# Swapping side chains on a minibinder for a 2'-5' RNA ligase family protein

The target was a 2'-5' RNA ligase family protein from unclassified Candidatus Gracilibacteria.

Target sequence: MNFTSHFVGISLKVELFENIFEKIKNIFGKNLQKIIELQSMDSLHITLYYLPKKLKNSDFQKIEKIISEIDIDFGKINVKELNYFGKNIAYLSFENTEQLDKINNIFKNNFPKYNEIIDNSYNNFIAHTTIFKIKNYKKFLEHKAKVEKIFSEEISKLTKENIFGNIHIYAVSSNTSPEFQKIIK

Starting binder: MKNYTDEELEKYFWQIYKASLENGWIPAEFFDEDDEDDRELAELFKEFMKRHFPDFDDEDLYEGF

Modelled complex:
């Protein structure tokens, strides 16, 4: 299996999103796949640092060592709201993300050779979690208010608990269907 | 069609590229071929990709990265 990309990310706890995803699926019903594509719950994450398509074993080991040395309290980071990049990407924004910014900088300082993989001038680190792709914007607009109501009602539950799992090295595979594979930490 | 500044388009297209890369998504799926504004955005996205990735081929829009 060939991977199309690697990145360092922090996972979100799946169980906290099960109700949200079920409610979203119910809104769209059988038209879901024509209008949006939901992220796999197992793949919900915040991207912390992008890595090259092919990752050398020595860099993999160095990244794992860096991850093992991270001792940061995520407990003050809260979900803020559902937001959008353009007409196509619905994501969760966060508040109090200074600790995530620090992790991004740790990797920037340890891997300067990879800092140029993604152009930083227009893509400063902004912690976010992609929830779904919007495939048909006009039809999505017919449901937008209901989707946003789900998130506004559920965000308070998300802020009552630690929503973060662990920091991992993620690998994305190019399968025949869009599929997100997680490589074990 | 909403008027975007060049800077706004650049940010937007970087987010499309990043999301496609992270999720194995096909970039053409961001643009509705039946929508005139989306057809224009897809052409601008191809120009963005060619500026930053000279080996980008128009067919890559439909095949993924």
């Amino acid at each position: 299996m060939n991977f199309t990309s690697h990145f360092v990310g922090i996972s979100l706890k799946v169980e906290l999103f099960e109700n949200i995803f079920e409610k979203i699926k119910n809104i769209f019903g059988k038209n879901l796949q024509k209008i949006i594509e939901l992220q796999s719950m197992d793949s919900l994450h915040i991207t912390l640092y992008y890595l090259p398509k092919k990752l050398k074993n020595s860099d993999f080991q160095k990244i794992e060592k860096i991850i093992s040395e991270i001792d940061i309290d995520f407990g003050k980071i809260n979900v803020k709201e559902l937001n959008y990049f353009g007409k196509n990407i619905a994501y969760l924004s966060f508040e109090n993300t200074e600790q995530l910014d620090k992790i991004n900088n740790i990797f920037k300082n340890n891997f300067p050779k990879y800092n140029e993989i993604i152009d930083n001038s227009y893509n400063n680190f902004i912690a976010h979690t992609t929830i779904f792709k919007i495939k048909n914007y006009k039809k999505f607009l017919e449901h937008k208010a209901k989707v946003e109501k789900i998130f506004s009602e559920e965000i308070s539950k998300l802020t009552k608990e630690n929503i973060f799992g662990n920091i991992h090295i993620y690998a994305v595979s190019s399968n025949t269907s869009p599929e997100f594979q997680k490589i074990i930490k | 069609m909403k008027n975007y500044t060049d800077e706004e388009l650049e940010k937007y297209f970087w987010q499309i590229y990043k999301a496609s890369l992270e999720n194995g998504w096909i970039p053409a799926e961001f643009f509705d071929e039946d929508d005139e504004d989306d057809r224009e955005l897809a052409e601008l996205f191809k120009e963005f990709m060619k500026r930053h990735f000279p080996d980008f081929d128009d067919e890559d829009l439909y095949e993924g990265f």

All structures and binding outcomes here were computed rather than measured, so they may be mistaken.

## Round 1: Tyr12Asn

In the starting binder, Tyr12Asn improved predicted binding, and the variant became the incumbent. On the binder's first helix, tyrosine had rested against target Phe85, Gly86 and Asn88. Asparagine gave up that packing, kept the hydrogen bond to Asn88 and added one to the Gly86 backbone. A short amide may suit this polar target loop better than a bulky ring.

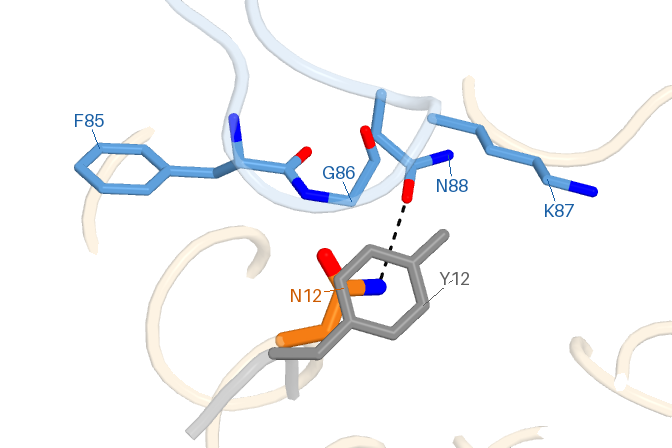
Tyr12Asn beside target Phe85, Gly86 and Asn88, with the old side chain gray, the new one orange and target residues blue. Only one of the repeated predictions is pictured each time, with dashes for its possible hydrogen bonds; only those that persist from model to model count as bonds in the text.

## Round 2: Tyr4Phe, Glu29Asp, Asp35Glu and Glu63Arg

These swaps left modelled binding about the same, so the incumbent stayed. Binder positions 29 and 35 remained acidic and kept their salt bridges to target Lys133 and Lys138, respectively. Both loop positions seemed tolerant of a change in length that preserved the charge.

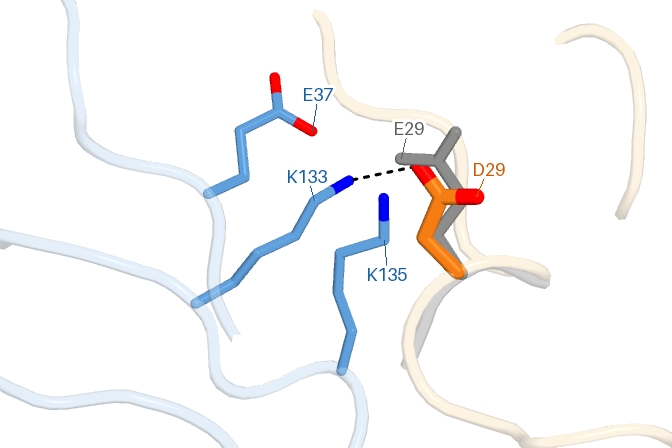
Glu29Asp with target Glu37, Lys133 and Lys135.

## Round 3: Gly24Leu, Ile26Val, Glu29Tyr and Phe30Leu

Relative to the incumbent, this variant was predicted to bind far worse and was dropped. It could not be placed reliably on the target. The swaps removed the acid paired with target Lys133, the ring lying against target Asn88 and Ile89, and a glycine that may help the binder's loop turn. Any of these could have mattered.

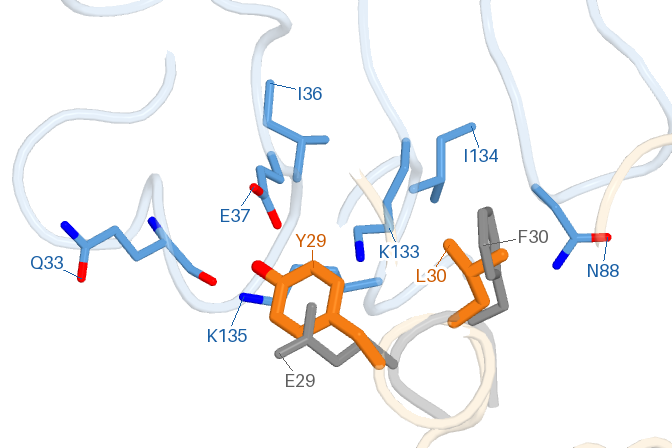
Phe30Leu and Glu29Tyr, laid onto the earlier design's pose, near target Glu37, Asn88 and Lys133.

## Round 4: Leu21Ile and Gly64Leu

Introducing this pair severely impaired predicted binding, and neither was kept. Binder Leu21 had packed against target Ser5 and made a backbone hydrogen bond to it, whereas isoleucine met target Phe3 and Tyr50. Next door, binder Glu22 lost its hydrogen bond to target His45. Branching close to the backbone may have shifted the helix, though Gly64Leu could also have contributed.

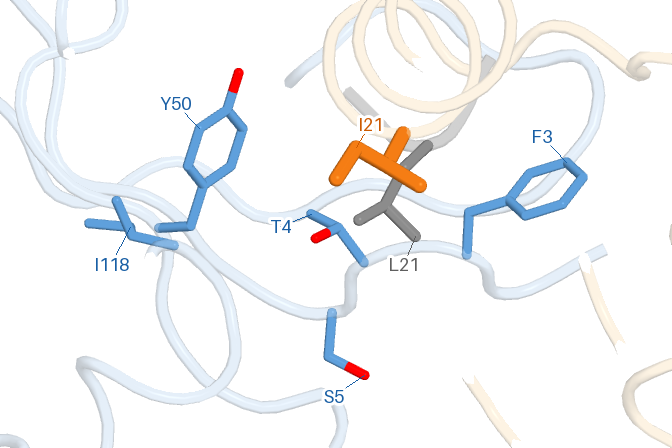
Leu21Ile among target Phe3, Ser5 and Tyr50.

## Round 5: Gln15His and Lys18Phe

Together these made computed binding stronger, giving a new incumbent. His15 retained glutamine's contact with target Phe85 and added packing and a hydrogen bond with target Tyr122, although those additions did not persist in later models. Phe18 stayed against target Tyr50 and traded Ile118 for Ser121 and Tyr122. Rings plausibly suit this aromatic patch, but neither swap was tested alone.

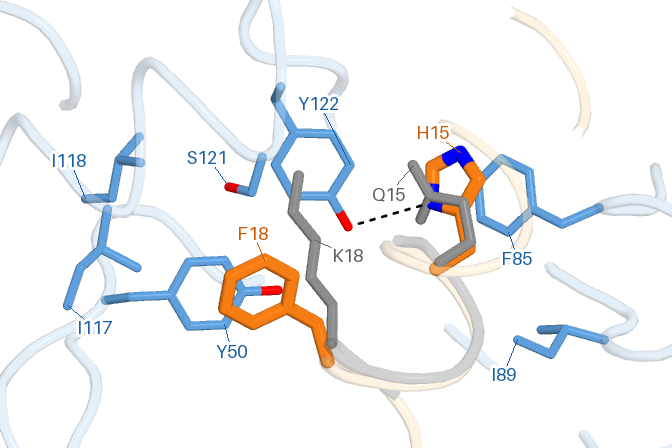
Lys18Phe and Gln15His with target Tyr50, Phe85, Ser121 and Tyr122.

## Round 6: Ile26Lys, Asp32Asn, Lys50Met and Phe65Leu

Compared with the incumbent, this set was expected to bind better, and it was carried forward. Binder positions 26, 32 and 65 only grazed the target before and after, while position 50 had no lasting contact. The contacts did not explain the gain.

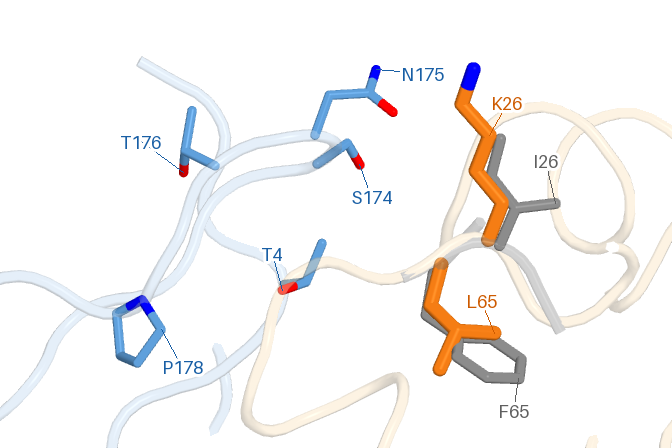
Phe65Leu and Ile26Lys near target Thr4, Ser174 and Asn175.

## Round 7: Lys11Arg, His15Leu, Lys26Leu and Glu29Gln

Once introduced, these swaps sharply reduced predicted binding and were discarded. The new leucines added packing, Leu15 with target Tyr122 and Leu26 with target Asn175, but Gln29 offered target Lys133 a hydrogen bond in place of a salt bridge. The lost charge was one plausible cause.

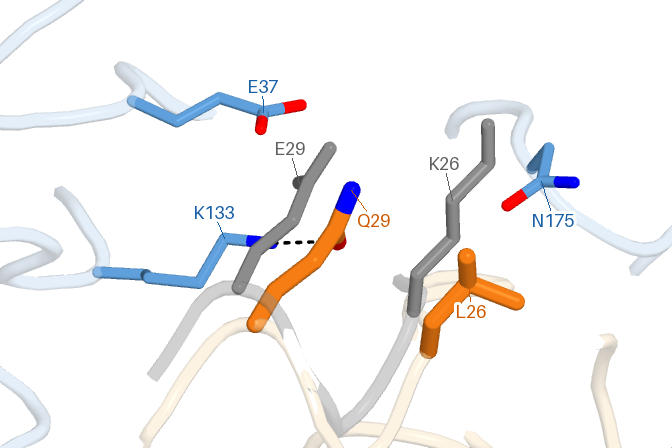
Glu29Gln and Lys26Leu with target Glu37, Lys133 and Asn175.

## Round 8: Glu29Ala

Glu29Ala made modelled binding weaker, so glutamate stayed. Alanine still touched target Lys133 but could not pair with its charge. This lone swap suggested that the salt bridge was worth having, even with the target's negatively charged Glu37 nearby.

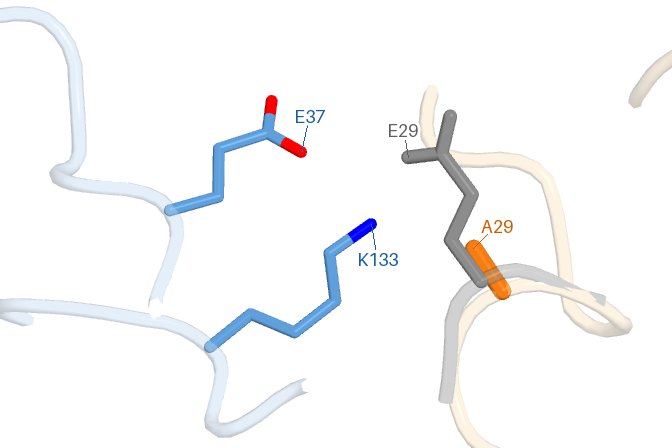
Glu29Ala beside target Glu37 and Lys133.

## Round 9: Asn23Asp, Lys26Ala, Asn32Asp and Glu63Gln

Against the incumbent, this combination was predicted to bind much worse and was set aside. Binder Asp23 preserved asparagine's hydrogen bond to target Gln39, but neighboring Glu22 lost its bond to target His45. An extra acid may have disturbed that polar network, though the accompanying swaps left the cause uncertain.

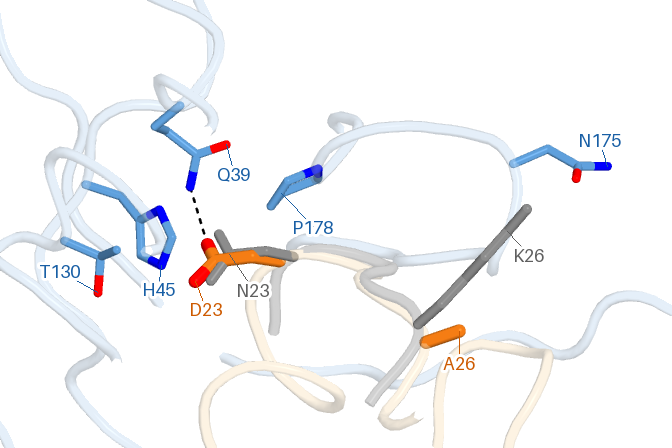
Asn23Asp and Lys26Ala near target Gln39, His45 and Asn175.

## Round 10: Glu63Asp

In this binder, Glu63Asp had essentially no effect on predicted binding and was not adopted. On the binder's third helix, glutamate had brushed target Ser174 and Asn175. Aspartate gained a backbone hydrogen bond with Asn175, apparently worth little at this fringe.

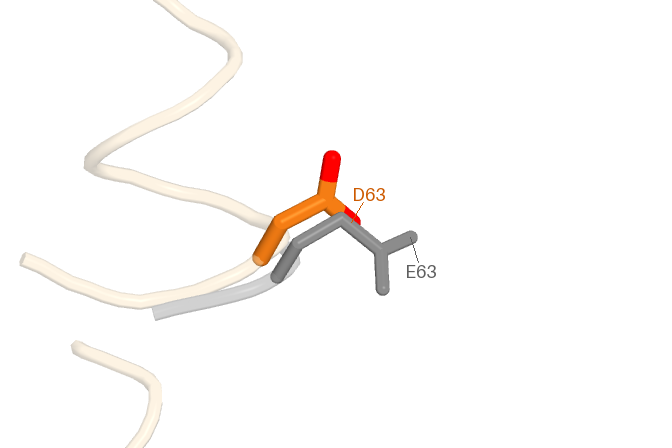
Glu63Asp, with no target residue close enough to draw.

## Round 11: Met1Leu, Lys2Gly, Ala42Leu and Asp60Met

These swaps strengthened computed binding and entered the incumbent. None of the new residues touched the target consistently, and binder position 2 lost its contact with target Lys87. Elsewhere, binder Trp25 gained packing with target Phe132, and binder Trp14 moved from target Tyr122 to Ser121. The benefit may have been indirect, and its source was unclear.

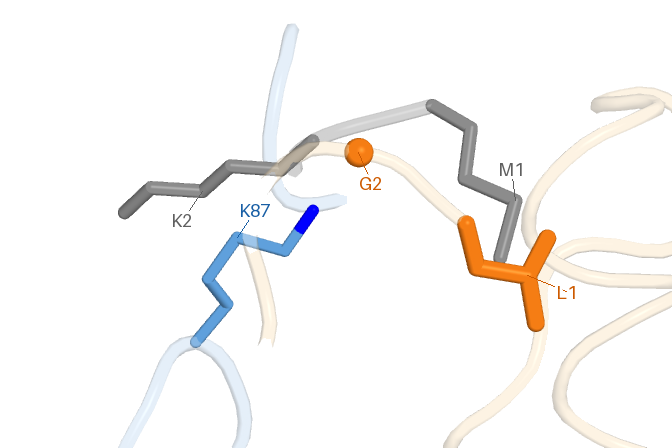
Lys2Gly and Met1Leu near target Lys87.

## Round 12: Glu29Leu, Phe31Met, Glu63Arg and Leu65His

Next to the incumbent, this variant was expected to bind far worse and was dropped. No dependable bound arrangement emerged. Leu29 could not form the salt bridge to target Lys133, making it a likely contributor, since the other replaced residues had only skimmed the target.

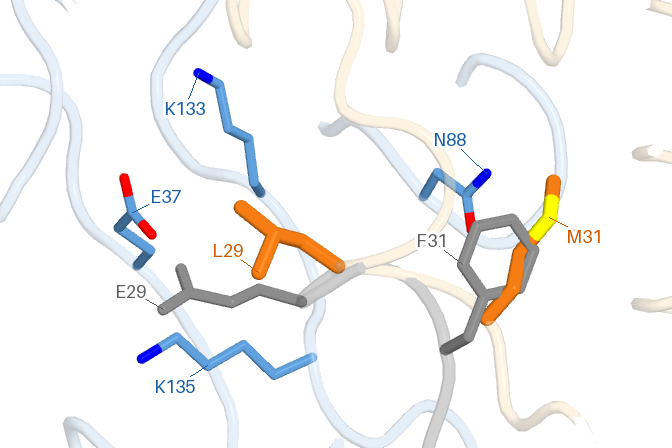
Glu29Leu and Phe31Met with target Glu37, Lys133 and Lys135.

## Round 13: Glu22Lys, Glu29Gln, Met60Ile and Leu65Val

Adding these swaps greatly impaired predicted binding, so the incumbent held. Binder Glu22 had hydrogen-bonded to target His45, Thr47 and Tyr50. Lysine lost those bonds and made one to target His128, while Gln29 again gave up the salt bridge. An amine probably could not replace an acid's hydrogen-bond acceptors, but the losses could not be weighed separately.

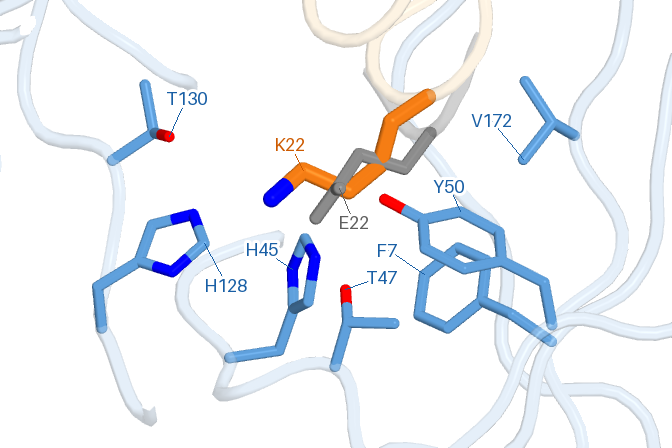
Glu22Lys among target His45, Thr47, Tyr50 and His128.

## Round 14: Gly24Leu, Trp25Asn, Phe30Trp and Gly64His

This set made modelled binding far weaker and was discarded. Binder Trp25 had lain against target Thr130, Phe132 and Lys133, and binder Phe30 against target Asn88, Ile89 and Lys133. Removing one aromatic side chain, enlarging the other and replacing Gly24 may have disrupted the loop, but the variant's placement was too uncertain to tell.

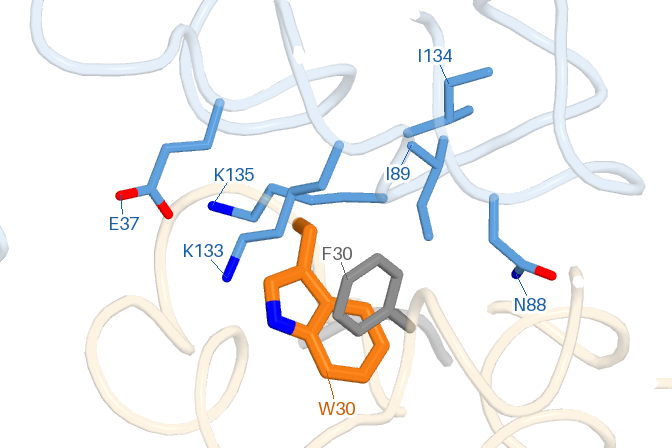
Phe30Trp, laid onto the earlier design's pose, near target Asn88, Ile89 and Lys133.

## Round 15: Trp14His, Asn23Gln, Glu63Gln and Leu65Asn

Relative to the incumbent, this variant was predicted to bind much worse and was not kept. Binder Trp14 had covered target Ile117 and Ser121, whereas histidine met Asp119 and Tyr122. Binder Gln23 still bonded to target Gln39, while binder Glu29 lost its packing against target Lys133. Losing tryptophan's broad nonpolar face was one possible explanation.

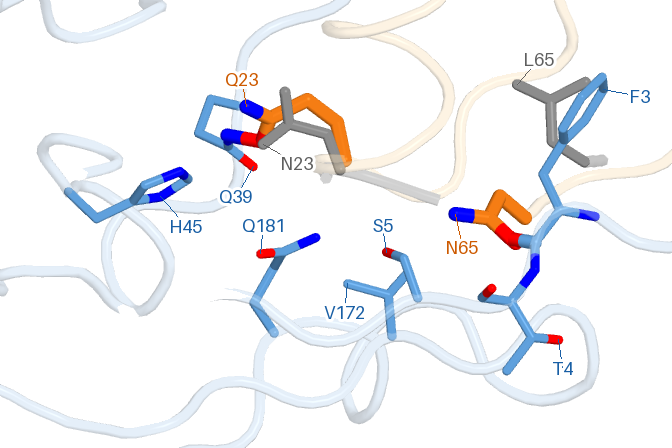
Asn23Gln and Leu65Asn near target Gln39, His45 and Val172.

## Round 16: Ser20Ala

When introduced, Ser20Ala left predicted binding about unchanged, and the incumbent stayed. Neither residue at this first-helix position engaged the target steadily, so the hydroxyl appeared dispensable.

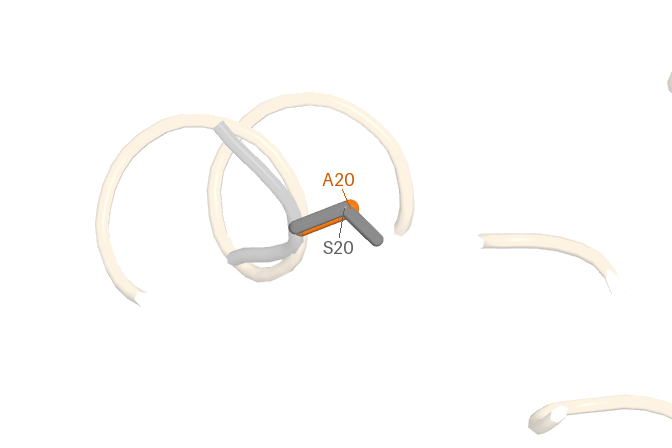
Ser20Ala, with no target residue near enough to show.

## The final design

The best design combined Tyr12Asn, Gln15His, Lys18Phe, Ile26Lys, Asp32Asn, Lys50Met, Phe65Leu, Met1Leu, Lys2Gly, Ala42Leu and Asp60Met. It was predicted to bind far better than the start, with a confidently modelled interface.

Final binder: LGNYTDEELEKNFWHIYFASLENGWKPAEFFNEDDEDDRELLELFKEFMMRHFPDFDDEMLYEGL

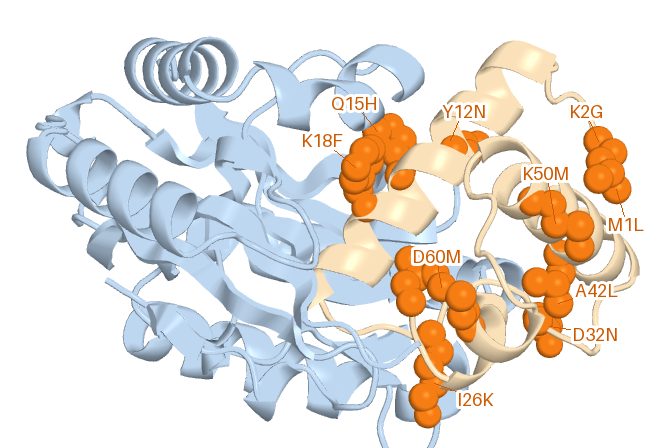
The whole final complex, with the target pale blue, the binder pale orange and side chains that differ from the start as orange spheres.

## What this target wants from a binder

Along the binder's first helix, the predictions favored a small amide at 12 and designs with rings at 14, 15 and 18, facing target Tyr50, Phe85 and the stretch from Ile117 to Ser121. Beside them, binder Leu21 met target Ser5, an acid at 22 bonded to target His45, Thr47 and Tyr50, and a neutral amide at 23 reached target Gln39.

In the following binder loop, the favored designs kept Gly24, aromatic Trp25 and Phe30 against target Lys133 and its neighbors, and acids at 29 and 35 for target Lys133 and Lys138.

The clearest thing to avoid was removing the charge at binder position 29, since every variant that did so had weaker predicted binding. With less certainty, because the swaps came in groups, the predictions also disfavored shrinking Trp14, putting isoleucine at 21, reversing the charge at 22, adding an acid at 23 or remodelling the loop at 24, 25 and 30.